# Side-chain substitutions in a minibinder against FlgN

A helical leucine, flanked by charged residues, sits at the heart of a binding site on the FlgN protein of Flavonifractor plautii. The starting design, a 63-residue minibinder, meets this leucine and its surroundings mainly with its first two helices.

Target sequence: MEYSDYLALLSELCQLFDQISHVEQQKIDAVQGHALDELNEAMKREQALTLALRGCEQKRETLLTGLGLTGISLRDMPSHCPPEYRAETSRMVEQVLKGYAVLQAAQGSARTLTELELRRVDGELARRGVEPDAESHYQASPARPTGMKTDFRA

Starting binder sequence: MNEEFVEKFEKVFERAEKAYEKSGDEEAKEILLSLMIIALVYGDDEILEKSKDIIEKIKKYLN

In silico complex, binder last:
């Protein structure tokens, strides 16, 4: 069990974050185009990627335990890794954090779009003479990406 | 908030159901389609479980 195995895992996390972010855009496009078949395909991809992400998180915990780094946060890893890996660890940690932030924004955008669509539908029902009970009035704050147990912002 | 959104969704769906039962026109069907898309995209695991019956009802109306 080598520290380089942990760096390879961080690269896998970045790839998963990027792939899930693209799925979120596919979902947004499907909503805007009312394309149910495209939405179903995106949802199937998201489920598979979410499972892969959970597997990646479990591998991360196992690798940290085997390296004697249990409980070290992602942000603190450059301070605890072998010195010869410090520069690469810092670069990978930064890439992971950036990918995490992009994913949070993409998922937030998809949720905001559904809230706006619900407001539009509510307004259409009101125009047809069906009284609205309440208006959609909230844009959700960024949340932990779907399928994640670890909040890398901490 | 997830619970606030779900409560809003359920209220809008009930109204859309009533509108469709009254008229059955293409606009009412399009409203139900939009609600199905909203439910599917919004869902995380918890929301999907709470919305499962609503999603199935919407699929029934579109057939």
């Amino acid at each position: 069990m080598e520290y380089s195995d942990y760096l390879a895992l961080l690269s896998e996390l970045c790839q998963l974050f990027d792939q899930i972010s693209h799925v979120e855009q596919q979902k947004i496009d499907a909503v805007q185009g009312h394309a149910l078949d495209e939405l179903n395909e995106a949802m199937k991809r998201e489920q598979a990627l979410t499972l892969a992400l959970r597997g990646c998180e479990q591998k991360r915990e196992t690798l940290l335990t085997g390296l004697g780094l249990t409980g070290i946060s992602l942000r603190d890893m450059p301070s605890h890794c072998p010195p010869e890996y410090r520069a690469e660890t810092s670069r990978m940690v930064e890439q992971v954090l950036k990918g995490y932030a992009v994913l949070q924004a993409a998922q937030g955008s998809a949720r905001t779009l559904t809230e706006l669509e619900l407001r539009r539908v509510d307004g259409e029902l009101a125009r047809r003479g069906v009284e609205p009970d309440a208006e959609s009035h909230y844009q959700a704050s960024p949340a932990r990406p779907t399928g994640m147990k670890t909040d890398f912002r901490a | 908030m997830n619970e606030e959104f779900v409560e809003k969704f359920e209220k809008v769906f009930e109204r859309a159901e009533k509108a469709y039962e009254k008229s059955g026109d293409e606009e009412a069907k399009e409203i139900l389609l939009s609600l199905m898309i909203i439910a599917l995209v919004y869902g995380d695991d918890e929301i999907l479980e709470k919305s499962k019956d609503i999603i199935e009802k919407i699929k029934k109306y579109l057939n």

The leucine is target L118, and its helix also presents T114, V121, D122, L125 and R128. A loop follows that helix, and target V31, H34, L36 and L39 form another part of the site.

All structures and binding changes here are computed predictions, not laboratory measurements. Each trial alters the template, meaning the best design so far, and is compared with it. Substitutions always refer to the binder.

## Trial 1

Problem: Do E27D and M36L weaken the interaction with the target?

Solution: No, the predicted interaction tightens, and both substitutions enter the template. On helix 2, the shorter D27 gives up salt bridges to target R127 and R128, while binder L36 rests against target L36 as methionine does. Binder E30, L33 and Y42 gain contacts with target H34, L36 and E115, respectively. These gains may outweigh the lost bridges, but neither substitution can be credited alone.

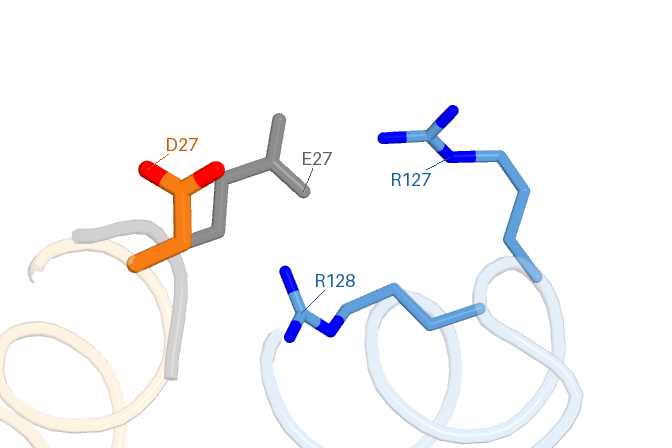
E27D beside target R127 and R128, with the old side chain gray, the new one orange and target residues blue. Dashes in these pictures mark polar contacts in a single prediction; a bond that most other predictions lack is treated as absent in the text.

## Trial 2

Problem: Does I38M make the association less stable?

Solution: Yes, the modelled association is far less stable. I38, on helix 2, lies against target E117 and L118. Methionine also reaches target T114 and V121, but binder V41 and L35 lose their respective contacts with those residues. The longer chain may displace its neighbours.

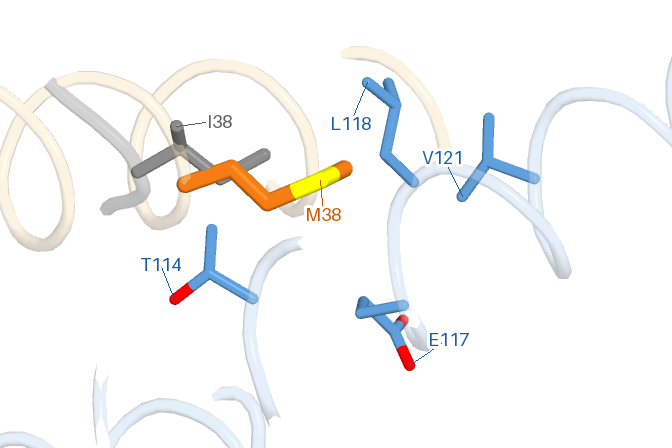
I38M with target T114, E117, L118 and V121.

## Trial 3

Problem: Is the variant with L35I and I38E worse at binding than the template?

Solution: Yes, it is predicted to be far worse. These helix 2 positions normally cover target V121, E117 and L118, and the variant cannot be placed reliably. A carboxylate beside target E117 is plausibly unfavorable, though branching at position 35 may also contribute.

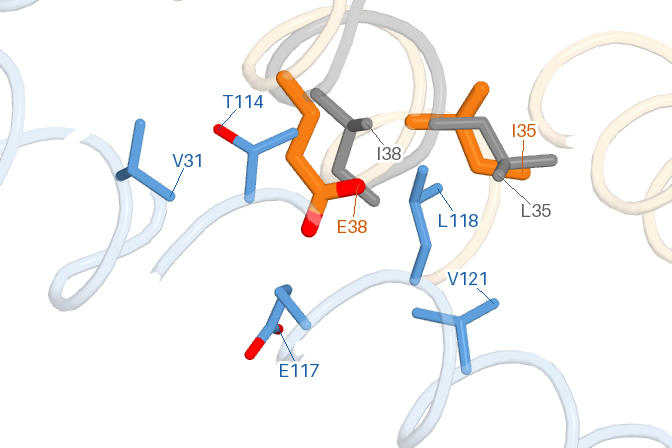
L35I and I38E with target E117, L118 and V121.

## Trial 4

Problem: Is R15K a good idea or a bad idea for binding?

Solution: Neither, really: predicted binding holds steady, and the template keeps R15. This helix 1 arginine forms a salt bridge with target D122 and a hydrogen bond to the backbone of target V130. Lysine loses that bond and some loop packing but keeps the bridge and contact with target L125, suggesting that a long, positive side chain is what counts.

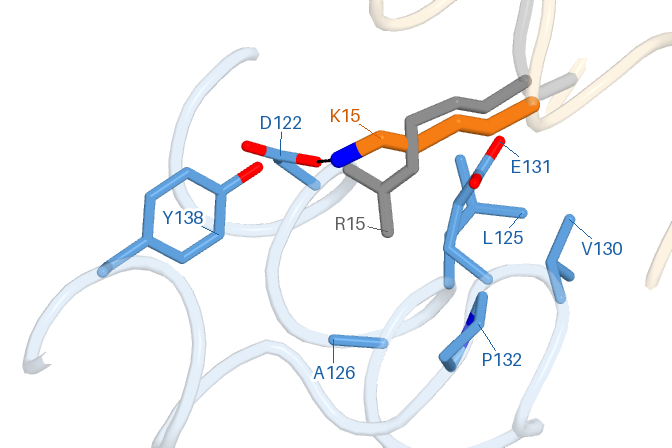
R15K with target D122, L125, V130 and E131.

## Trial 5

Problem: Do F9P and L35Y weaken the interaction?

Solution: Yes, the computed interaction weakens greatly. Template F9 touches target L118 and L35 touches target V121, but the variant has no dependable bound arrangement. Proline may disrupt helix 1, and tyrosine may crowd helix 2; their effects cannot be separated.

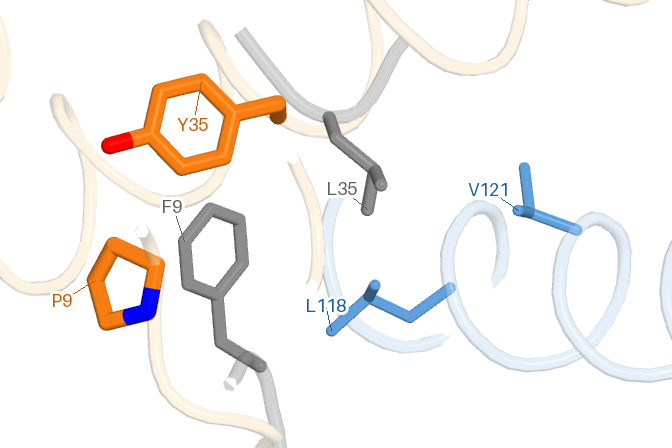
F9P and L35Y with target L118 and V121.

## Trial 6

Problem: Does D25S make the association less stable?

Solution: No, predicted stability is about the same, and the template stays. D25, in the loop between helices 1 and 2, pairs with target R128, whereas serine makes no lasting contact. Binder I31 also leaves target E124. The salt bridge seems dispensable, perhaps because water competes for both charges.

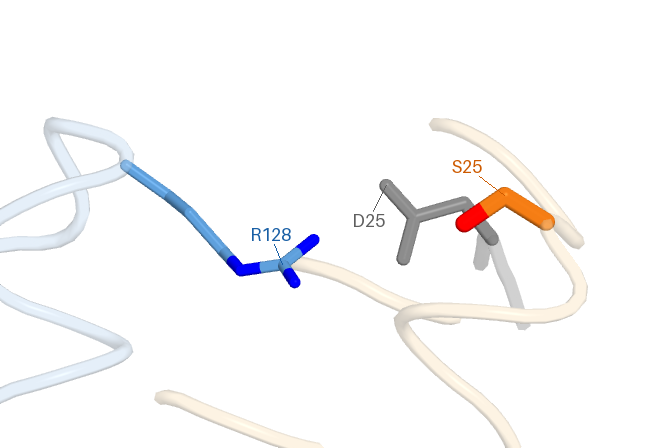
D25S with target R128.

## Trial 7

Problem: Is the R15Y variant worse at binding than the template?

Solution: Yes, it is expected to be much worse. Its position on the target is uncertain, so new contacts cannot be read. Tyrosine cannot replace the salt bridge to target D122, and its rigid ring may fit poorly beside the target loop.

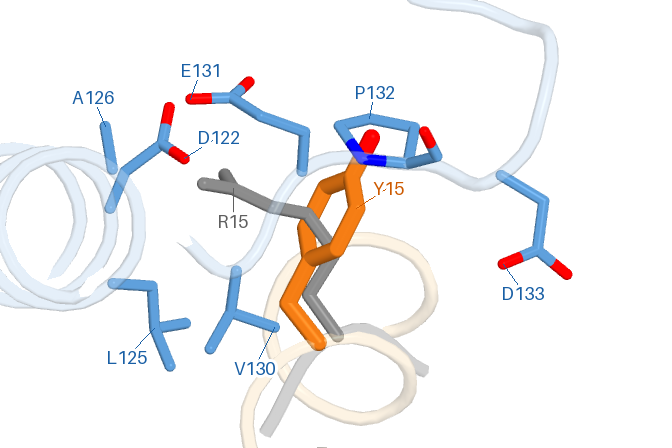
R15Y, overlaid on the template's pose, with target D122, L125, V130 and E131.

## Trial 8

Problem: Are F5L and F9I together a good idea or a bad idea?

Solution: A bad idea; predicted binding drops sharply. Both helix 1 phenylalanines press on target L118, and the variant finds no convincing placement. Smaller aliphatic side chains may cover that leucine less well, although this pair does not show which loss matters.

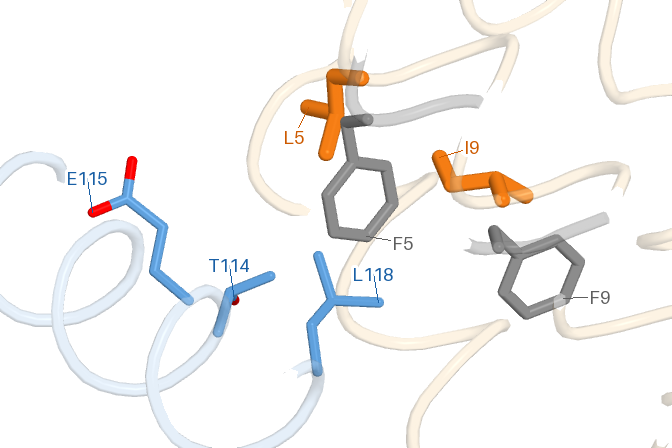
F5L and F9I with target T114, E115 and L118.

## Trial 9

Problem: Does Y42E weaken the interaction?

Solution: Yes, the modelled interaction is far weaker. Y42, on helix 2, lies across target R111, T114 and E115. Glutamate gains a salt bridge to R111 and a hydrogen bond to T114 but leaves E115, while binder K8, V12 and V41 each lose packing. The new polar bonds apparently cannot replace a broad ring.

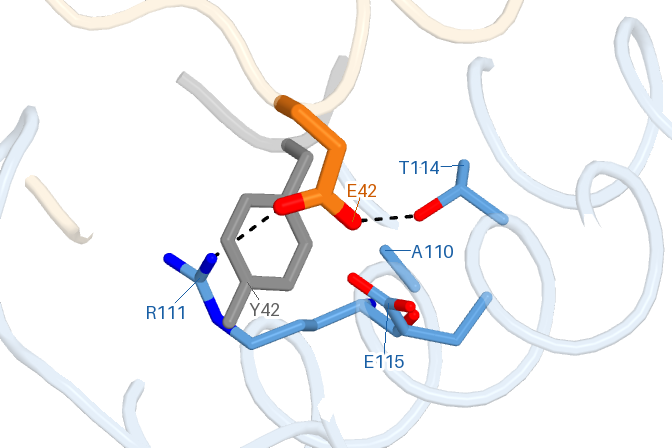
Y42E with target R111, T114 and E115.

## Trial 10

Problem: Do L33R and Y42F make the association less stable?

Solution: Yes, computed stability falls steeply. On helix 2, R33 trades packing against target L36 for a hydrogen bond to the backbone of target H34, while F42 keeps the tyrosine's partners. Either the lost leucine contact or the missing hydroxyl could be responsible.

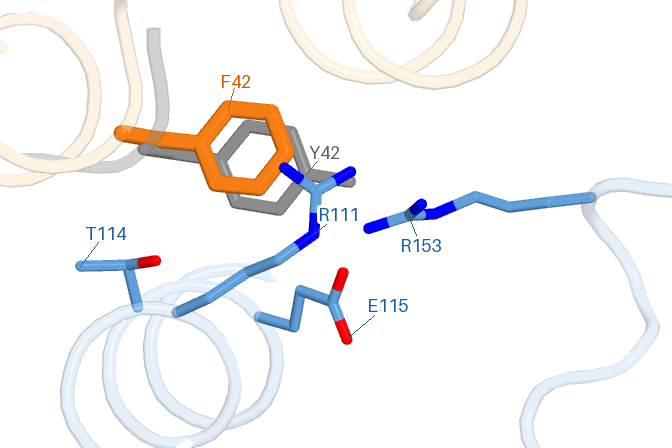
Y42F with target R111, T114 and E115.

## Trial 11

Problem: Is the A16I variant worse at binding than the template?

Solution: Yes, it is predicted to be far worse. A16, on helix 1, sits against target L125, and with isoleucine no trustworthy complex emerges. A space that suits a methyl group probably cannot hold a branched side chain.

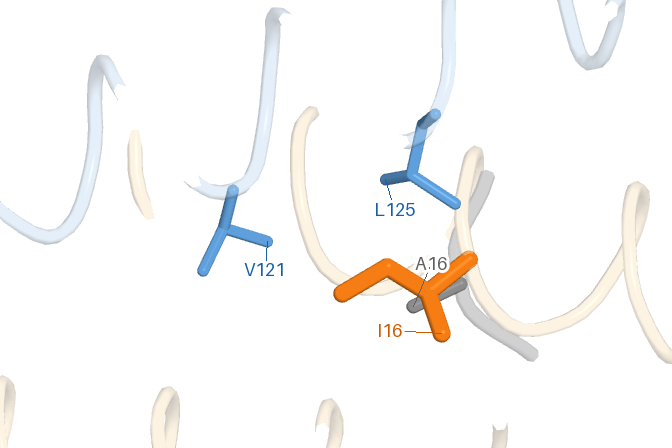
A16I, overlaid on the template's pose, with target V121 and L125.

## Trial 12

Problem: Is pairing V12I with I37V a good idea or a bad idea?

Solution: A bad idea; modelled binding drops a long way. On helix 1, I12 still touches target L118 and D122, while on helix 2, V37 keeps target V31 and L39 but loses H34. Binder F5 also slips off target L118. Even one carbon added or removed seems to matter, though neither substitution is isolated.

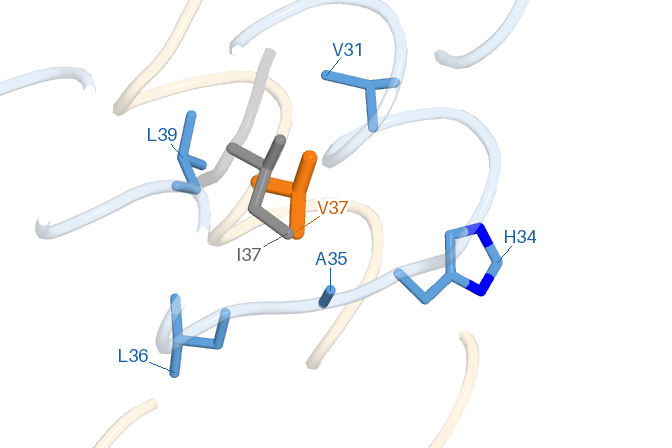
I37V with target V31, H34 and L39.

## Trial 13

Problem: Do F5K and E30R weaken the interaction?

Solution: Yes, the predicted interaction weakens severely. Template F5 contacts target L118, and E30, on helix 2, hydrogen-bonds to target H34; the variant's contacts are unresolved. A charge beside the leucine, the charge reversal at position 30, or both could explain the loss.

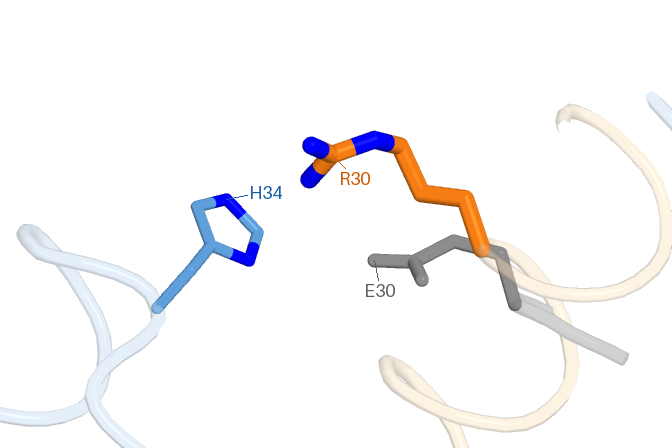
E30R with target H34.

## Trial 14

Problem: Does F5L alone make the association less stable?

Solution: Yes, the association is expected to be far less stable. Without this ring against target L118, the binder has no reliable placement, so hydrophobicity alone seems insufficient. F5L could account for trial 8, leaving the effect of F9I unknown.

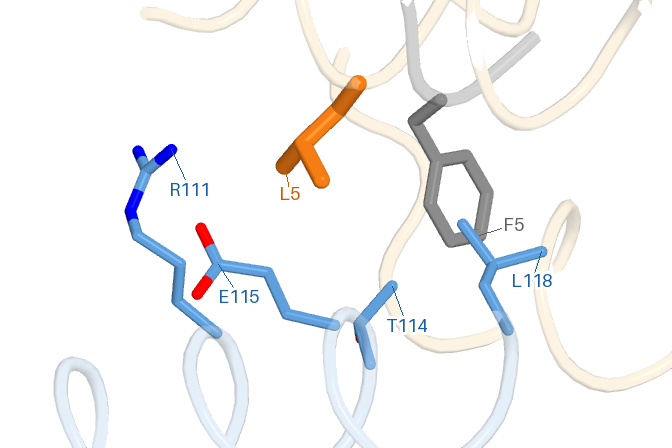
F5L with target T114, E115 and L118.

## Trial 15

Problem: Is the S34R variant worse at binding than the template?

Solution: No, it is predicted to be better, and S34R joins the template. Serine, on helix 2, hydrogen-bonds to target R120. Arginine instead forms salt bridges with target E117 and E124 and lies against target H34 and V121. Its length and charge probably suit this stretch, where acidic residues flank a nonpolar one.

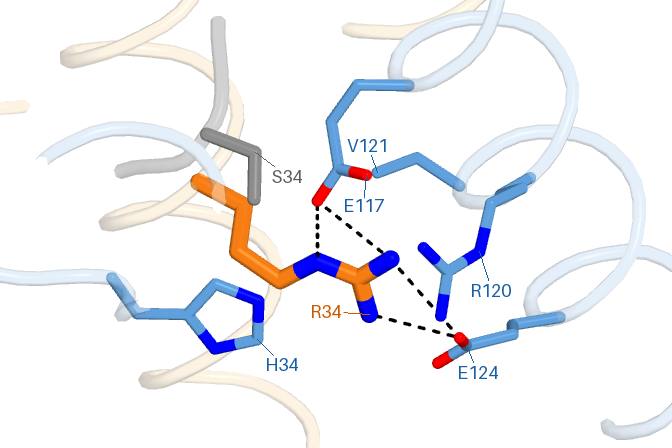
S34R with target H34, E117, R120, V121 and E124.

## Trial 16

Problem: Are M1S and S23E a good idea or a bad idea?

Solution: A bad idea; computed binding drops. The binder's N-terminal residue loses its backbone hydrogen bond to target S141, while E23, on helix 1, turns a hydrogen bond with target R128 into a salt bridge. Binder F5, R15 and L40 also lose contacts, which may outweigh the gains. Neither substitution can be blamed alone.

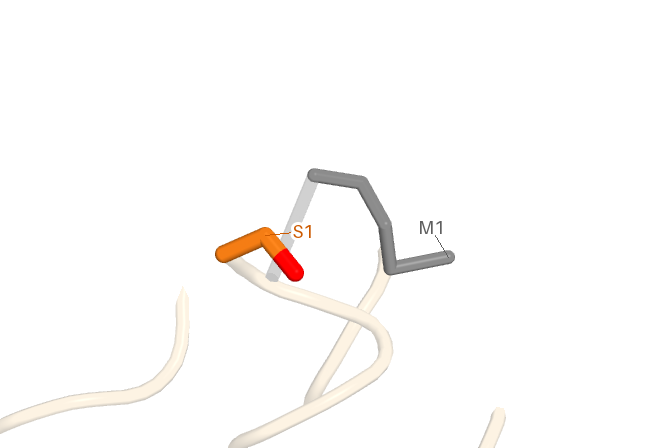
M1S, with the old binder overlaid on the new pose and no target residue near enough to draw.

## Trial 17

Problem: Does R15I weaken the interaction?

Solution: Yes, the predicted interaction is much weaker. The bound geometry is uncertain, but isoleucine can supply neither the salt bridge to target D122 nor side-chain hydrogen bonds to the target backbone. With lysine tolerated and tyrosine not, a long, positive side chain is the likely requirement.

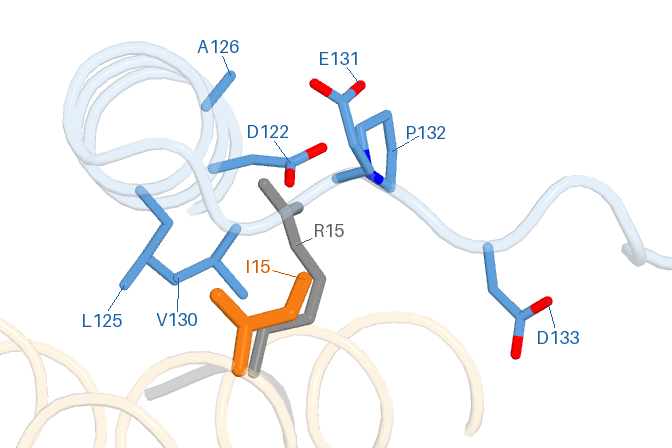
R15I, overlaid on the template's pose, with target D122, L125, V130 and E131.

## Trial 18

Problem: Does A19M make the association less stable?

Solution: No, modelled stability is about the same, and A19 stays. This helix 1 alanine only grazes the target, whereas methionine settles against target R128 and V130. Binder D27 gains a salt bridge to R128 as S23 and D25 lose their bonds to it, so the changes may cancel.

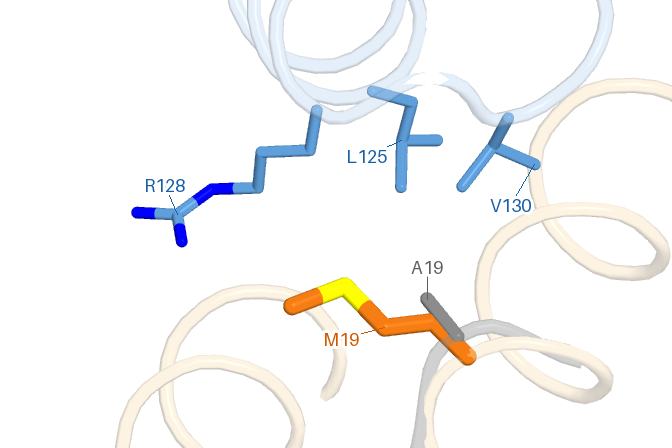
A19M with target L125, R128 and V130.

## Trial 19

Problem: Is the V41A variant worse at binding than the template?

Solution: No, it is predicted to be about equivalent, and V41 stays. Alanine at this helix 2 position keeps target L39 but loses target V31 and T114. Binder I38 picks up T114, which may help compensate.

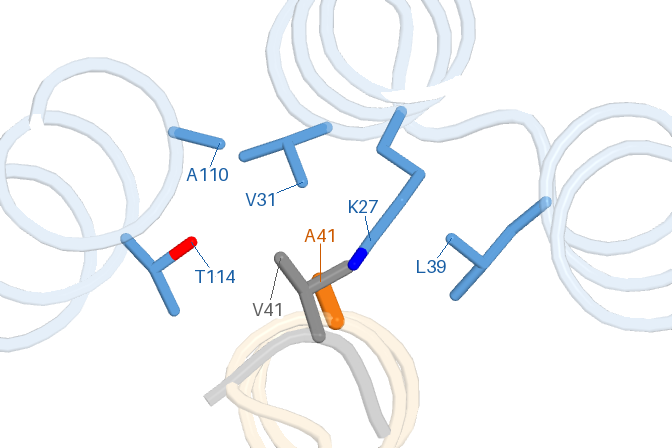
V41A with target V31, L39 and T114.

## What this target wants from a binder

The best design carries E27D, M36L and S34R, and is predicted to bind far better than the starting design.

Final binder sequence: MNEEFVEKFEKVFERAEKAYEKSGDEDAKEILLRLLIIALVYGDDEILEKSKDIIEKIKKYLN

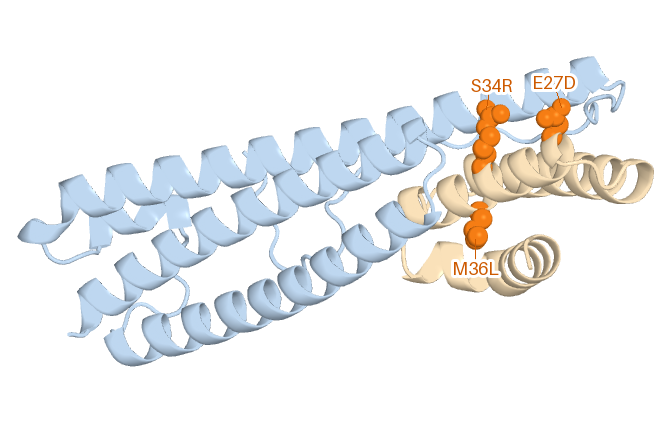
The final complex, with the target pale blue, the binder pale orange and the E27D, M36L and S34R side chains as orange spheres.

The predictions favor closely fitted nonpolar side chains along the target helix: phenylalanine at binder position 5 and isoleucine at 38 against target L118, a small alanine at 16 against target L125, and tyrosine at 42 across target R111, T114 and E115. Binder F9, V12, L33, L35, L36 and I37 extend this surface, though they are tested only in paired substitutions.

They also favor long, positive side chains facing the target's acidic residues: arginine or lysine at binder position 15 for target D122, and arginine at 34 for target E117 and E124. Binder positions 19, 25 and 41 tolerate the substitutions tried.

The predictions disfavor bulk at binder position 16, uncharged replacements at 15, methionine at 38, and removing the ring at 5 or 42. On this target, a new salt bridge or a longer reach is not expected to help reliably when it costs existing packing.